Engineer: The target is a bacterial plasmid stabilization protein: MRRIIFSDSATSNVLRLRRFLAKESPVAAKKAAALIMDAANHLIENPFIGKPVNNMLHYRDLLTRFGVGGYVLRYRVHMEIIYIVHVRHYREEDFKSK

The starting nanobody, numbered sequentially along its chain, is: EVQLVESGGGVVQPGGSLRLSCAASGFTVSSRSMYWYRQAAGIERELIASINILGNTFYVDSVKGRFTISRDNSENTMYLQMNSLRAEDTGLYYCATLNQRGSTLWKVWGQGTLVTVSS

This is the structural model for those sequences.
Amino acid sequence: MRRIIFSDSATSNVLRLRRFLAKESPVAAKKAAALIMDAANHLIENPFIGKPVNNMLHYRDLLTRFGVGGYVLRYRVHMEIIYIVHVRHYREEDFKSK
Amino acid sequence: EVQLVESGGGVVQPGGSLRLSCAASGFTVSSRSMYWYRQAAGIERELIASINILGNTFYVDSVKGRFTISRDNSENTMYLQMNSLRAEDTGLYYCATLNQRGSTLWKVWGQGTLVTVSS
Repeated sequence: MRRIIFSDSATSNVLRLRRFLAKESPVAAKKAAALIMDAANHLIENPFIGKPVNNMLHYRDLLTRFGVGGYVLRYRVHMEIIYIVHVRHYREEDFKSK
Repeated sequence: EVQLVESGGGVVQPGGSLRLSCAASGFTVSSRSMYWYRQAAGIERELIASINILGNTFYVDSVKGRFTISRDNSENTMYLQMNSLRAEDTGLYYCATLNQRGSTLWKVWGQGTLVTVSS
């Protein structure tokens, strides 16, 4: 039975993302949560749907989109476990202040 | 403890209708994404319909327009209304959800309910 484990880094990524979105729109934060969970279910069903990451053997990126935004879940598969190691907005630089 | 119990399966003729129920305990049906799967003999379970926490639904092409997923918070139950049933709809129907403890997610399944479409 496949399981998903979010790394500490990925958990922190999701929390920061949700806090940022909740300040702008509680609805946007709820949509992001729903998209991430739907992506998690897709990975349980088909772990290899993400694109291989250049120069990172065994890692894949899954893009999930909504509106003009989207999220990238970086993960790797080991046996029955899918490790989510990073979650980011697909245009990560858009969140930086400067 | 998260539990799911399916009911409403039975024998029906082609063109008939059935409504499946998925009674949930240990969580509120509107608080998580929920899924319907179907398993024909000798085949892996396939996702056929889902509903997420926003109420957005998904259907595979083979059931789209014939099946409708819904939920009723007062009964804490998810439903699958199946219309215009065909012989190829025969199989075990399962409901499922994602459970989470800390950083770990896994799928929880019901026991299944059998649907037989035969002339």

Analyst: All structures and outcomes here are computed predictions, and none has been checked by experiment.

Engineer: What do T104D and W106Y do in the binder's CDR3?

Analyst: Together they are predicted to destabilize the complex severely. Originally T104 rests against target R3, while W106 grazes target R2 and R3. The variant has no reliable pose, so its contacts cannot explain the loss.

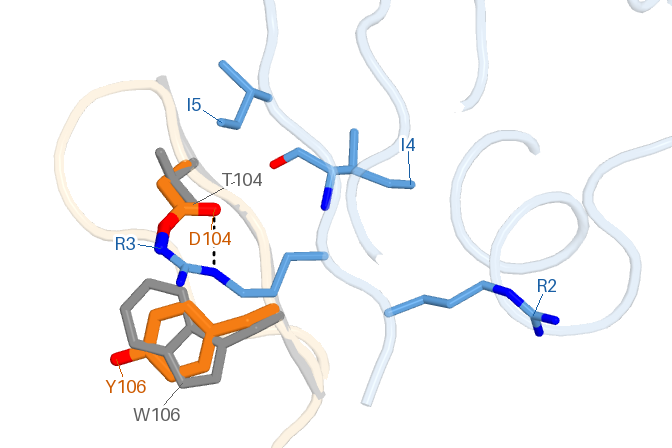
T104D and W106Y are shown near target R2, R3, I4 and I5, with old side chains gray, new ones orange and target residues blue. Throughout, dashed lines are the polar contacts of just the one model drawn; a bond that most other predictions lack is treated as absent in the text.

Engineer: How about S103I with K107R?

Analyst: That variant underperforms the starting design in silico. I103 keeps the backbone hydrogen bond to target F6 and adds contact with target I5. R107 retains lysine's hydrogen bond to target N41 and salt bridge to E45, and also meets target I44. These contacts leave the decline unexplained.

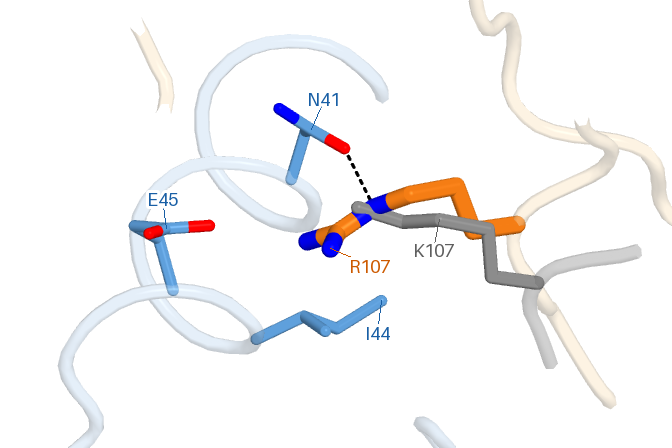
K107R is shown beside target N41, I44 and E45.

Engineer: And K107L alone?

Analyst: It is expected to hurt badly, and no dependable pose emerges. Leucine can neither hydrogen-bond to target N41 nor pair with the negative charge of target E45, which suggests that lysine's polar tip is an important anchor.

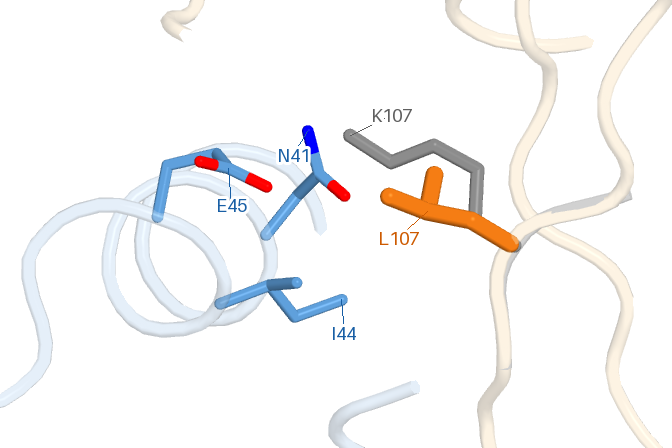
K107L appears with target N41, I44 and E45.

Engineer: What happens with T57I and N99D?

Analyst: Predicted stability is essentially unchanged, so the starting design remains the current lead. Neither position 57 in CDR2 nor 99 in CDR3 touches the target consistently, before or after.

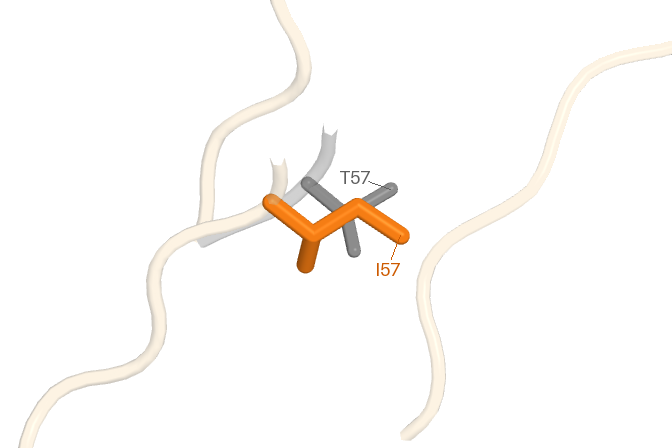
T57I is shown with no target residue close enough to draw.

Engineer: What about S33G with L98V?

Analyst: The pair is predicted to destabilize the complex. Glycine removes the CDR1 serine's hydrogen bond to target D38. In CDR3, V98 keeps leucine's contact with target N41 and adds M37. The lost bond is a plausible cause, but neither edit is isolated.

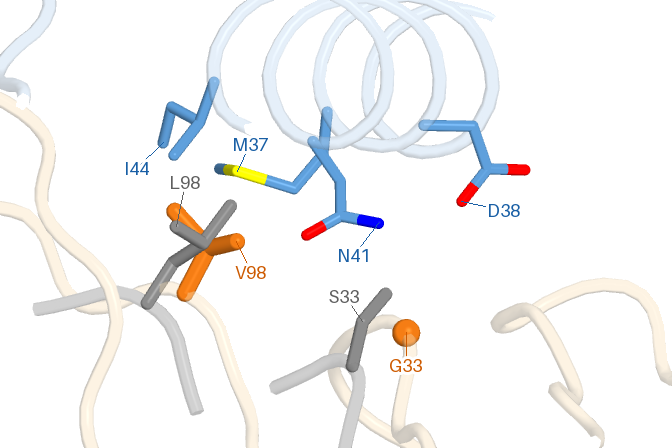
L98V and S33G are drawn with target M37, D38, N41 and I44.

Engineer: How does L54Q fare in CDR2?

Analyst: It underperforms the current lead in silico. Leucine lies against K30, K31 and A34 on a target helix, whereas glutamine meets only K31. Alanine and the hydrocarbon stems of the lysines probably suit a nonpolar neighbor better.

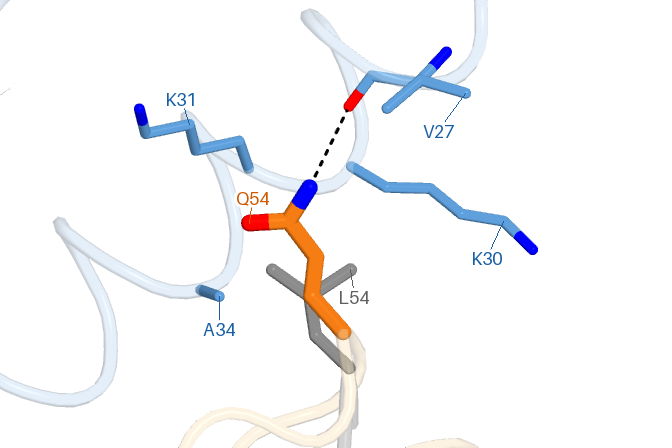
L54Q is shown near target V27, K30, K31 and A34.

Engineer: And L54W combined with K107N?

Analyst: These edits are expected to hurt greatly, and the binder cannot be placed with confidence. Tryptophan may crowd the helix where leucine sat, and neutral asparagine cannot form the salt bridge to target E45. Either could be responsible.

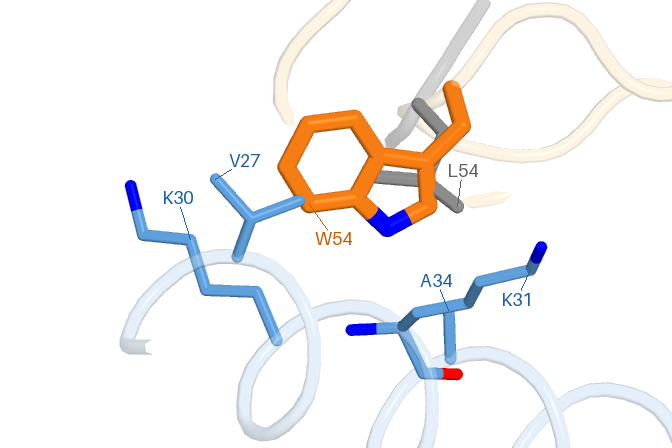
L54W appears beside target V27, K30, K31 and A34.

Engineer: What does T104D do by itself?

Analyst: It is predicted to destabilize the complex, although threonine's packing against target R3 becomes a salt bridge. R3 belongs to a strand, and threonine may support the extended backbone alongside it better than aspartate. The larger loss when W106Y is included suggests that edit adds harm in this background.

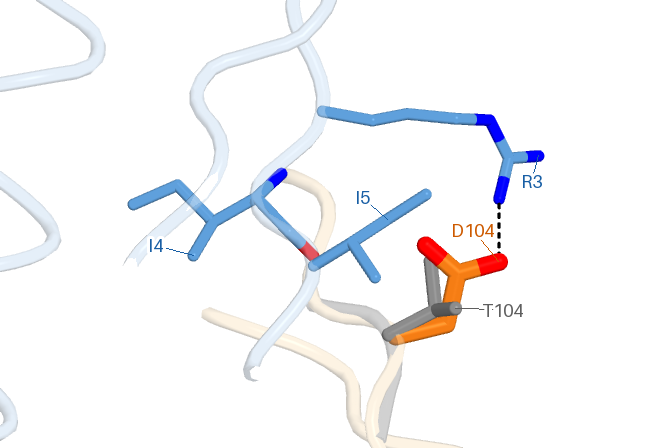
T104D is drawn with target R3, I4 and I5.

Engineer: What about L98D?

Analyst: In silico it underperforms by a wide margin, with no trustworthy pose. Leucine sits against target N41, and a charge there probably pays heavily for shedding water.

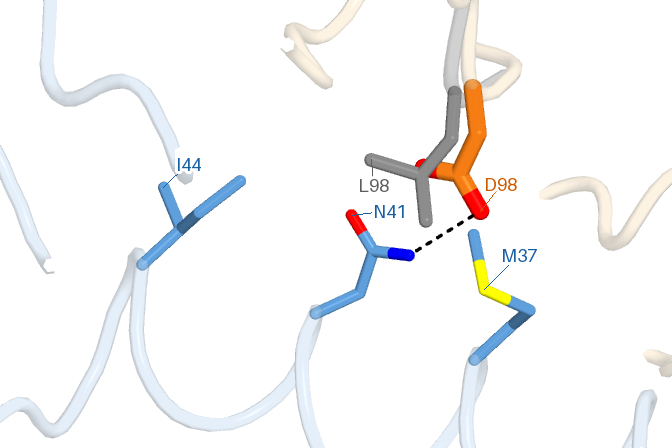
L98D is shown near target M37, N41 and I44.

Engineer: How do N56W and S103N do?

Analyst: They are predicted to stabilize the complex, and this variant becomes the current lead. N56 in CDR2 has no lasting contact, but tryptophan reaches target K31 and F66. N103 preserves serine's packing and backbone pairing with target F6 and adds a hydrogen bond from its side chain to that residue's backbone. Either gain could account for the result.

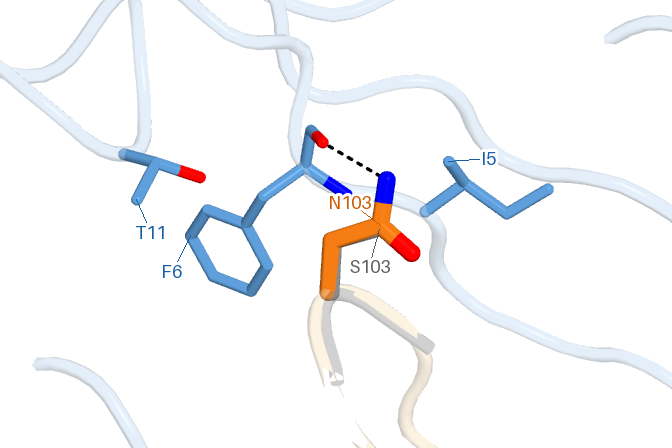
S103N appears with target I5, F6 and T11.

Engineer: What follows from L98S and N103M?

Analyst: This variant is expected to hurt severely. S98 trades leucine's packing against target M37 and N41 for a hydrogen bond to N41. M103 keeps the backbone pairing with target F6 and reaches T11, but loses asparagine's additional bond.

Elsewhere, binder Y37 loses its bond to target N41, and binder N52 and L54 lose contact with target A34 and K30 respectively, while binder W109 gains target M1. The binder seems to sit differently overall.

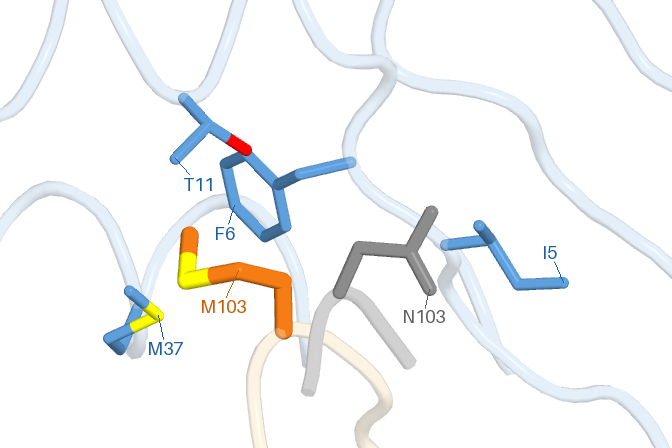
N103M is drawn beside target I5, F6, T11 and M37.

Engineer: And L54V with W56D?

Analyst: The variant outperforms the current lead in silico and replaces it. Valine keeps contact with target K30 but gives up K31. Aspartate exchanges tryptophan's packing against target K31 and F66 for a salt bridge to K31. Charge pairing may suit that lysine better than bulk does, though the edits cannot be credited separately.

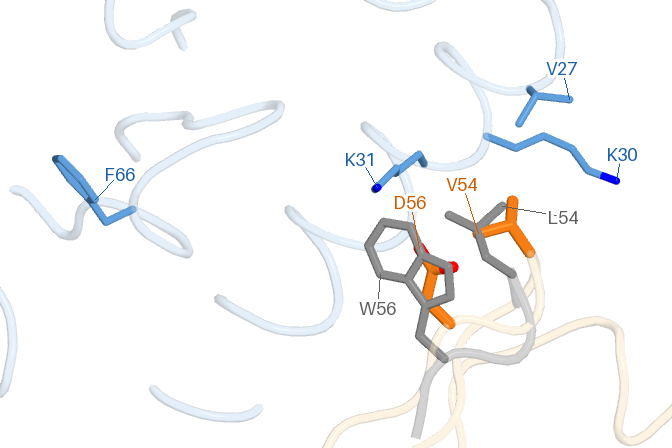
L54V and W56D are shown with target V27, K30, K31 and F66.

Engineer: What about D56E and L98Y?

Analyst: They are predicted to destabilize the complex sharply. E56 keeps the salt bridge to target K31 and also packs against it. Y98 retains target M37 but loses N41, and binder L105 loses its packing against target F6 and M37. The large ring may disrupt that hydrophobic cluster, although E56 could contribute to the loss.

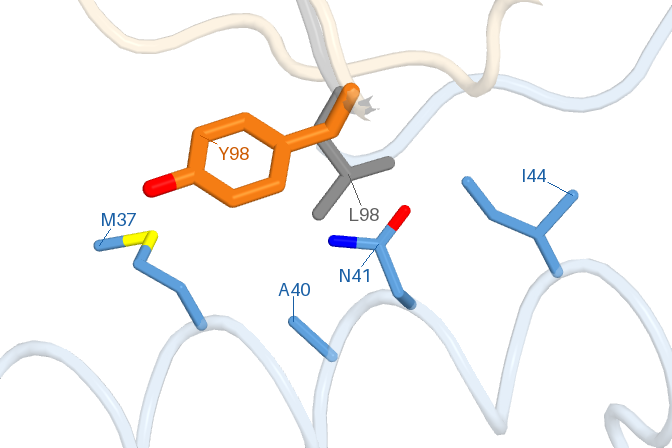
L98Y appears near target M37, A40, N41 and I44.

Engineer: How does S33N fare?

Analyst: It is expected to help, and it is carried into the current lead. Serine's hydrogen bond to target D38 gives way to one between asparagine and the backbone of target A34. The longer amide may reach a better-placed, less mobile partner.

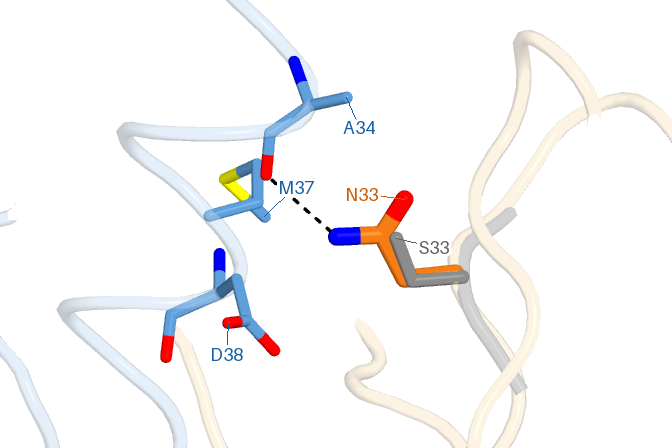
S33N is drawn with target A34, M37 and D38.

Engineer: And N33S together with N103G?

Analyst: That combination underperforms in silico. S33 switches from target A34 back to D38, undoing the previous gain. G103 keeps the backbone pairing with target F6 but loses the packing and the side-chain bond. Glycine's share is uncertain, since the reversal alone is expected to hurt.

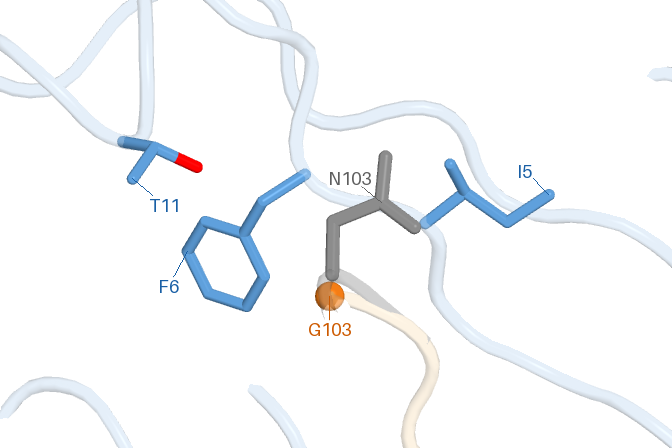
N103G is shown beside target I5, F6 and T11.

Engineer: What do N33R and D56E do?

Analyst: They are predicted to destabilize the complex strongly, leaving no credible pose. Arginine may be too large for the spot where asparagine bonds to target A34, and glutamate lengthens the side chain that pairs with target K31. Their effects cannot be separated.

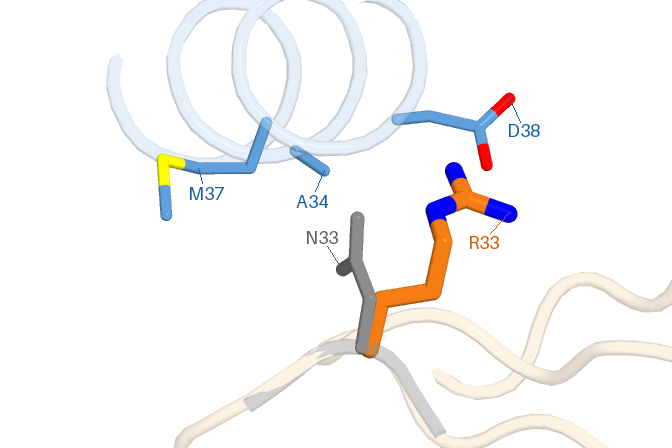
N33R is laid onto the earlier design's pose, near target A34, M37 and D38.

Engineer: What about L98I?

Analyst: It roughly matches the current lead in silico, so leucine stays. Leucine now touches target M37, A40 and N41, and isoleucine retains M37 and N41. An aliphatic side chain of the same size appears to serve about equally well.

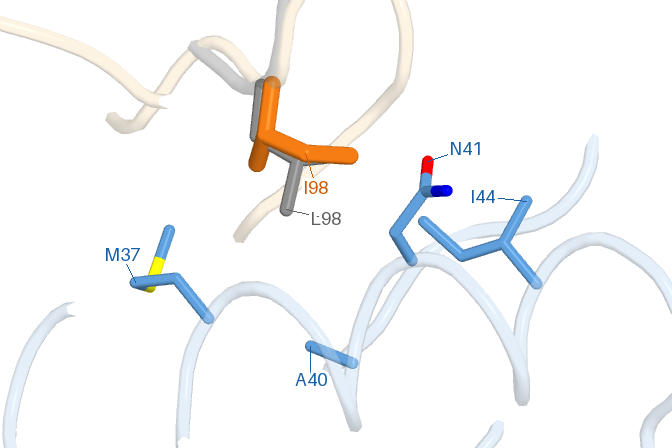
L98I appears with target M37, A40, N41 and I44.

Engineer: And T28P with N52T?

Analyst: They are expected to neither help nor hurt appreciably, and are not kept. Position 28 in CDR1 has no persistent target contact either way. In CDR2, N52 rests against target A34 while threonine only brushes it, suggesting that this contact matters little.

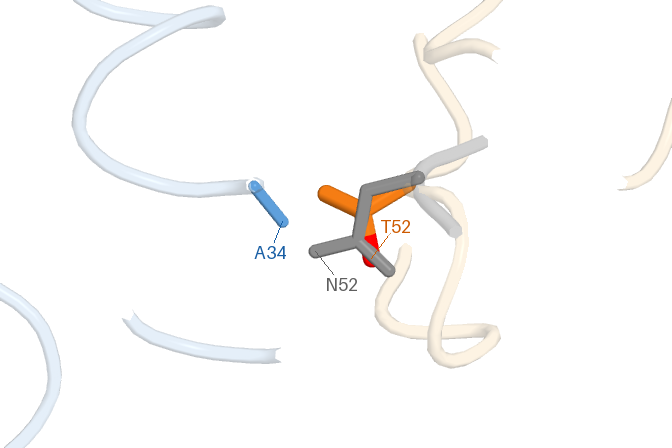
N52T is drawn beside target A34.

Engineer: How do T57I and Q100M fare?

Analyst: Predicted stability stays about level, and the current lead stands. Position 57 still makes no regular contact. M100 in CDR3 settles against target M37, which glutamine only skims, but binder L105 loses contact with target F6. The gain and loss may cancel.

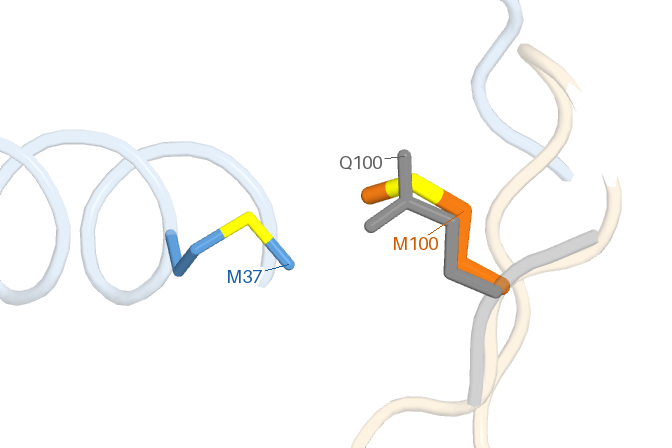
Q100M is shown next to target M37.

Engineer: Which design comes out best overall?

Analyst: The one carrying S33N, L54V, N56D and S103N. It far outperforms the start in silico, with a confidently predicted interface. Its sequence is: EVQLVESGGGVVQPGGSLRLSCAASGFTVSSRNMYWYRQAAGIERELIASINIVGDTFYVDSVKGRFTISRDNSENTMYLQMNSLRAEDTGLYYCATLNQRGNTLWKVWGQGTLVTVSS

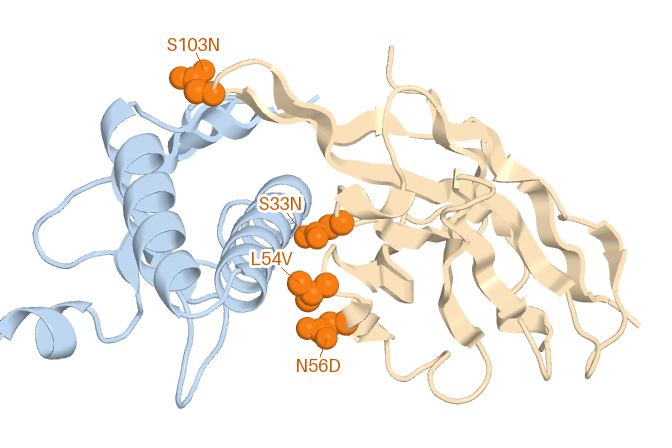
The whole final complex is shown with the target pale blue, the binder pale orange and the side chains that differ from the start as orange spheres.

Engineer: What does this target want from a binder?

Analyst: The predictions favor a binder that engages both a strand and the neighboring helical face. Along the strand, binder N103 and L105 pair with the backbones of target F6 and I4. The favored side chains are asparagine at 103 for its added hydrogen bond, threonine at 104 against target R3, and leucine at 105, never varied here, against target I4, F6 and M37.

On the helix, the predictions favor lysine at binder 107 to meet target N41 and E45, supported by binder Y35 and Y37. They prefer leucine or isoleucine at 98 against target M37 and N41, and asparagine at 33 for the backbone of target A34. Near target K30 and K31, they favor nonpolar binder I53 and V54 together with acidic D56.

They argue against leucine at binder 107, aspartate at 98 or 104, and glutamine at 54. Serine or tyrosine at 98 and glycine or arginine at 33 also look risky, though each appears only alongside another edit. An added contact, even a salt bridge, does not by itself mean tighter predicted binding.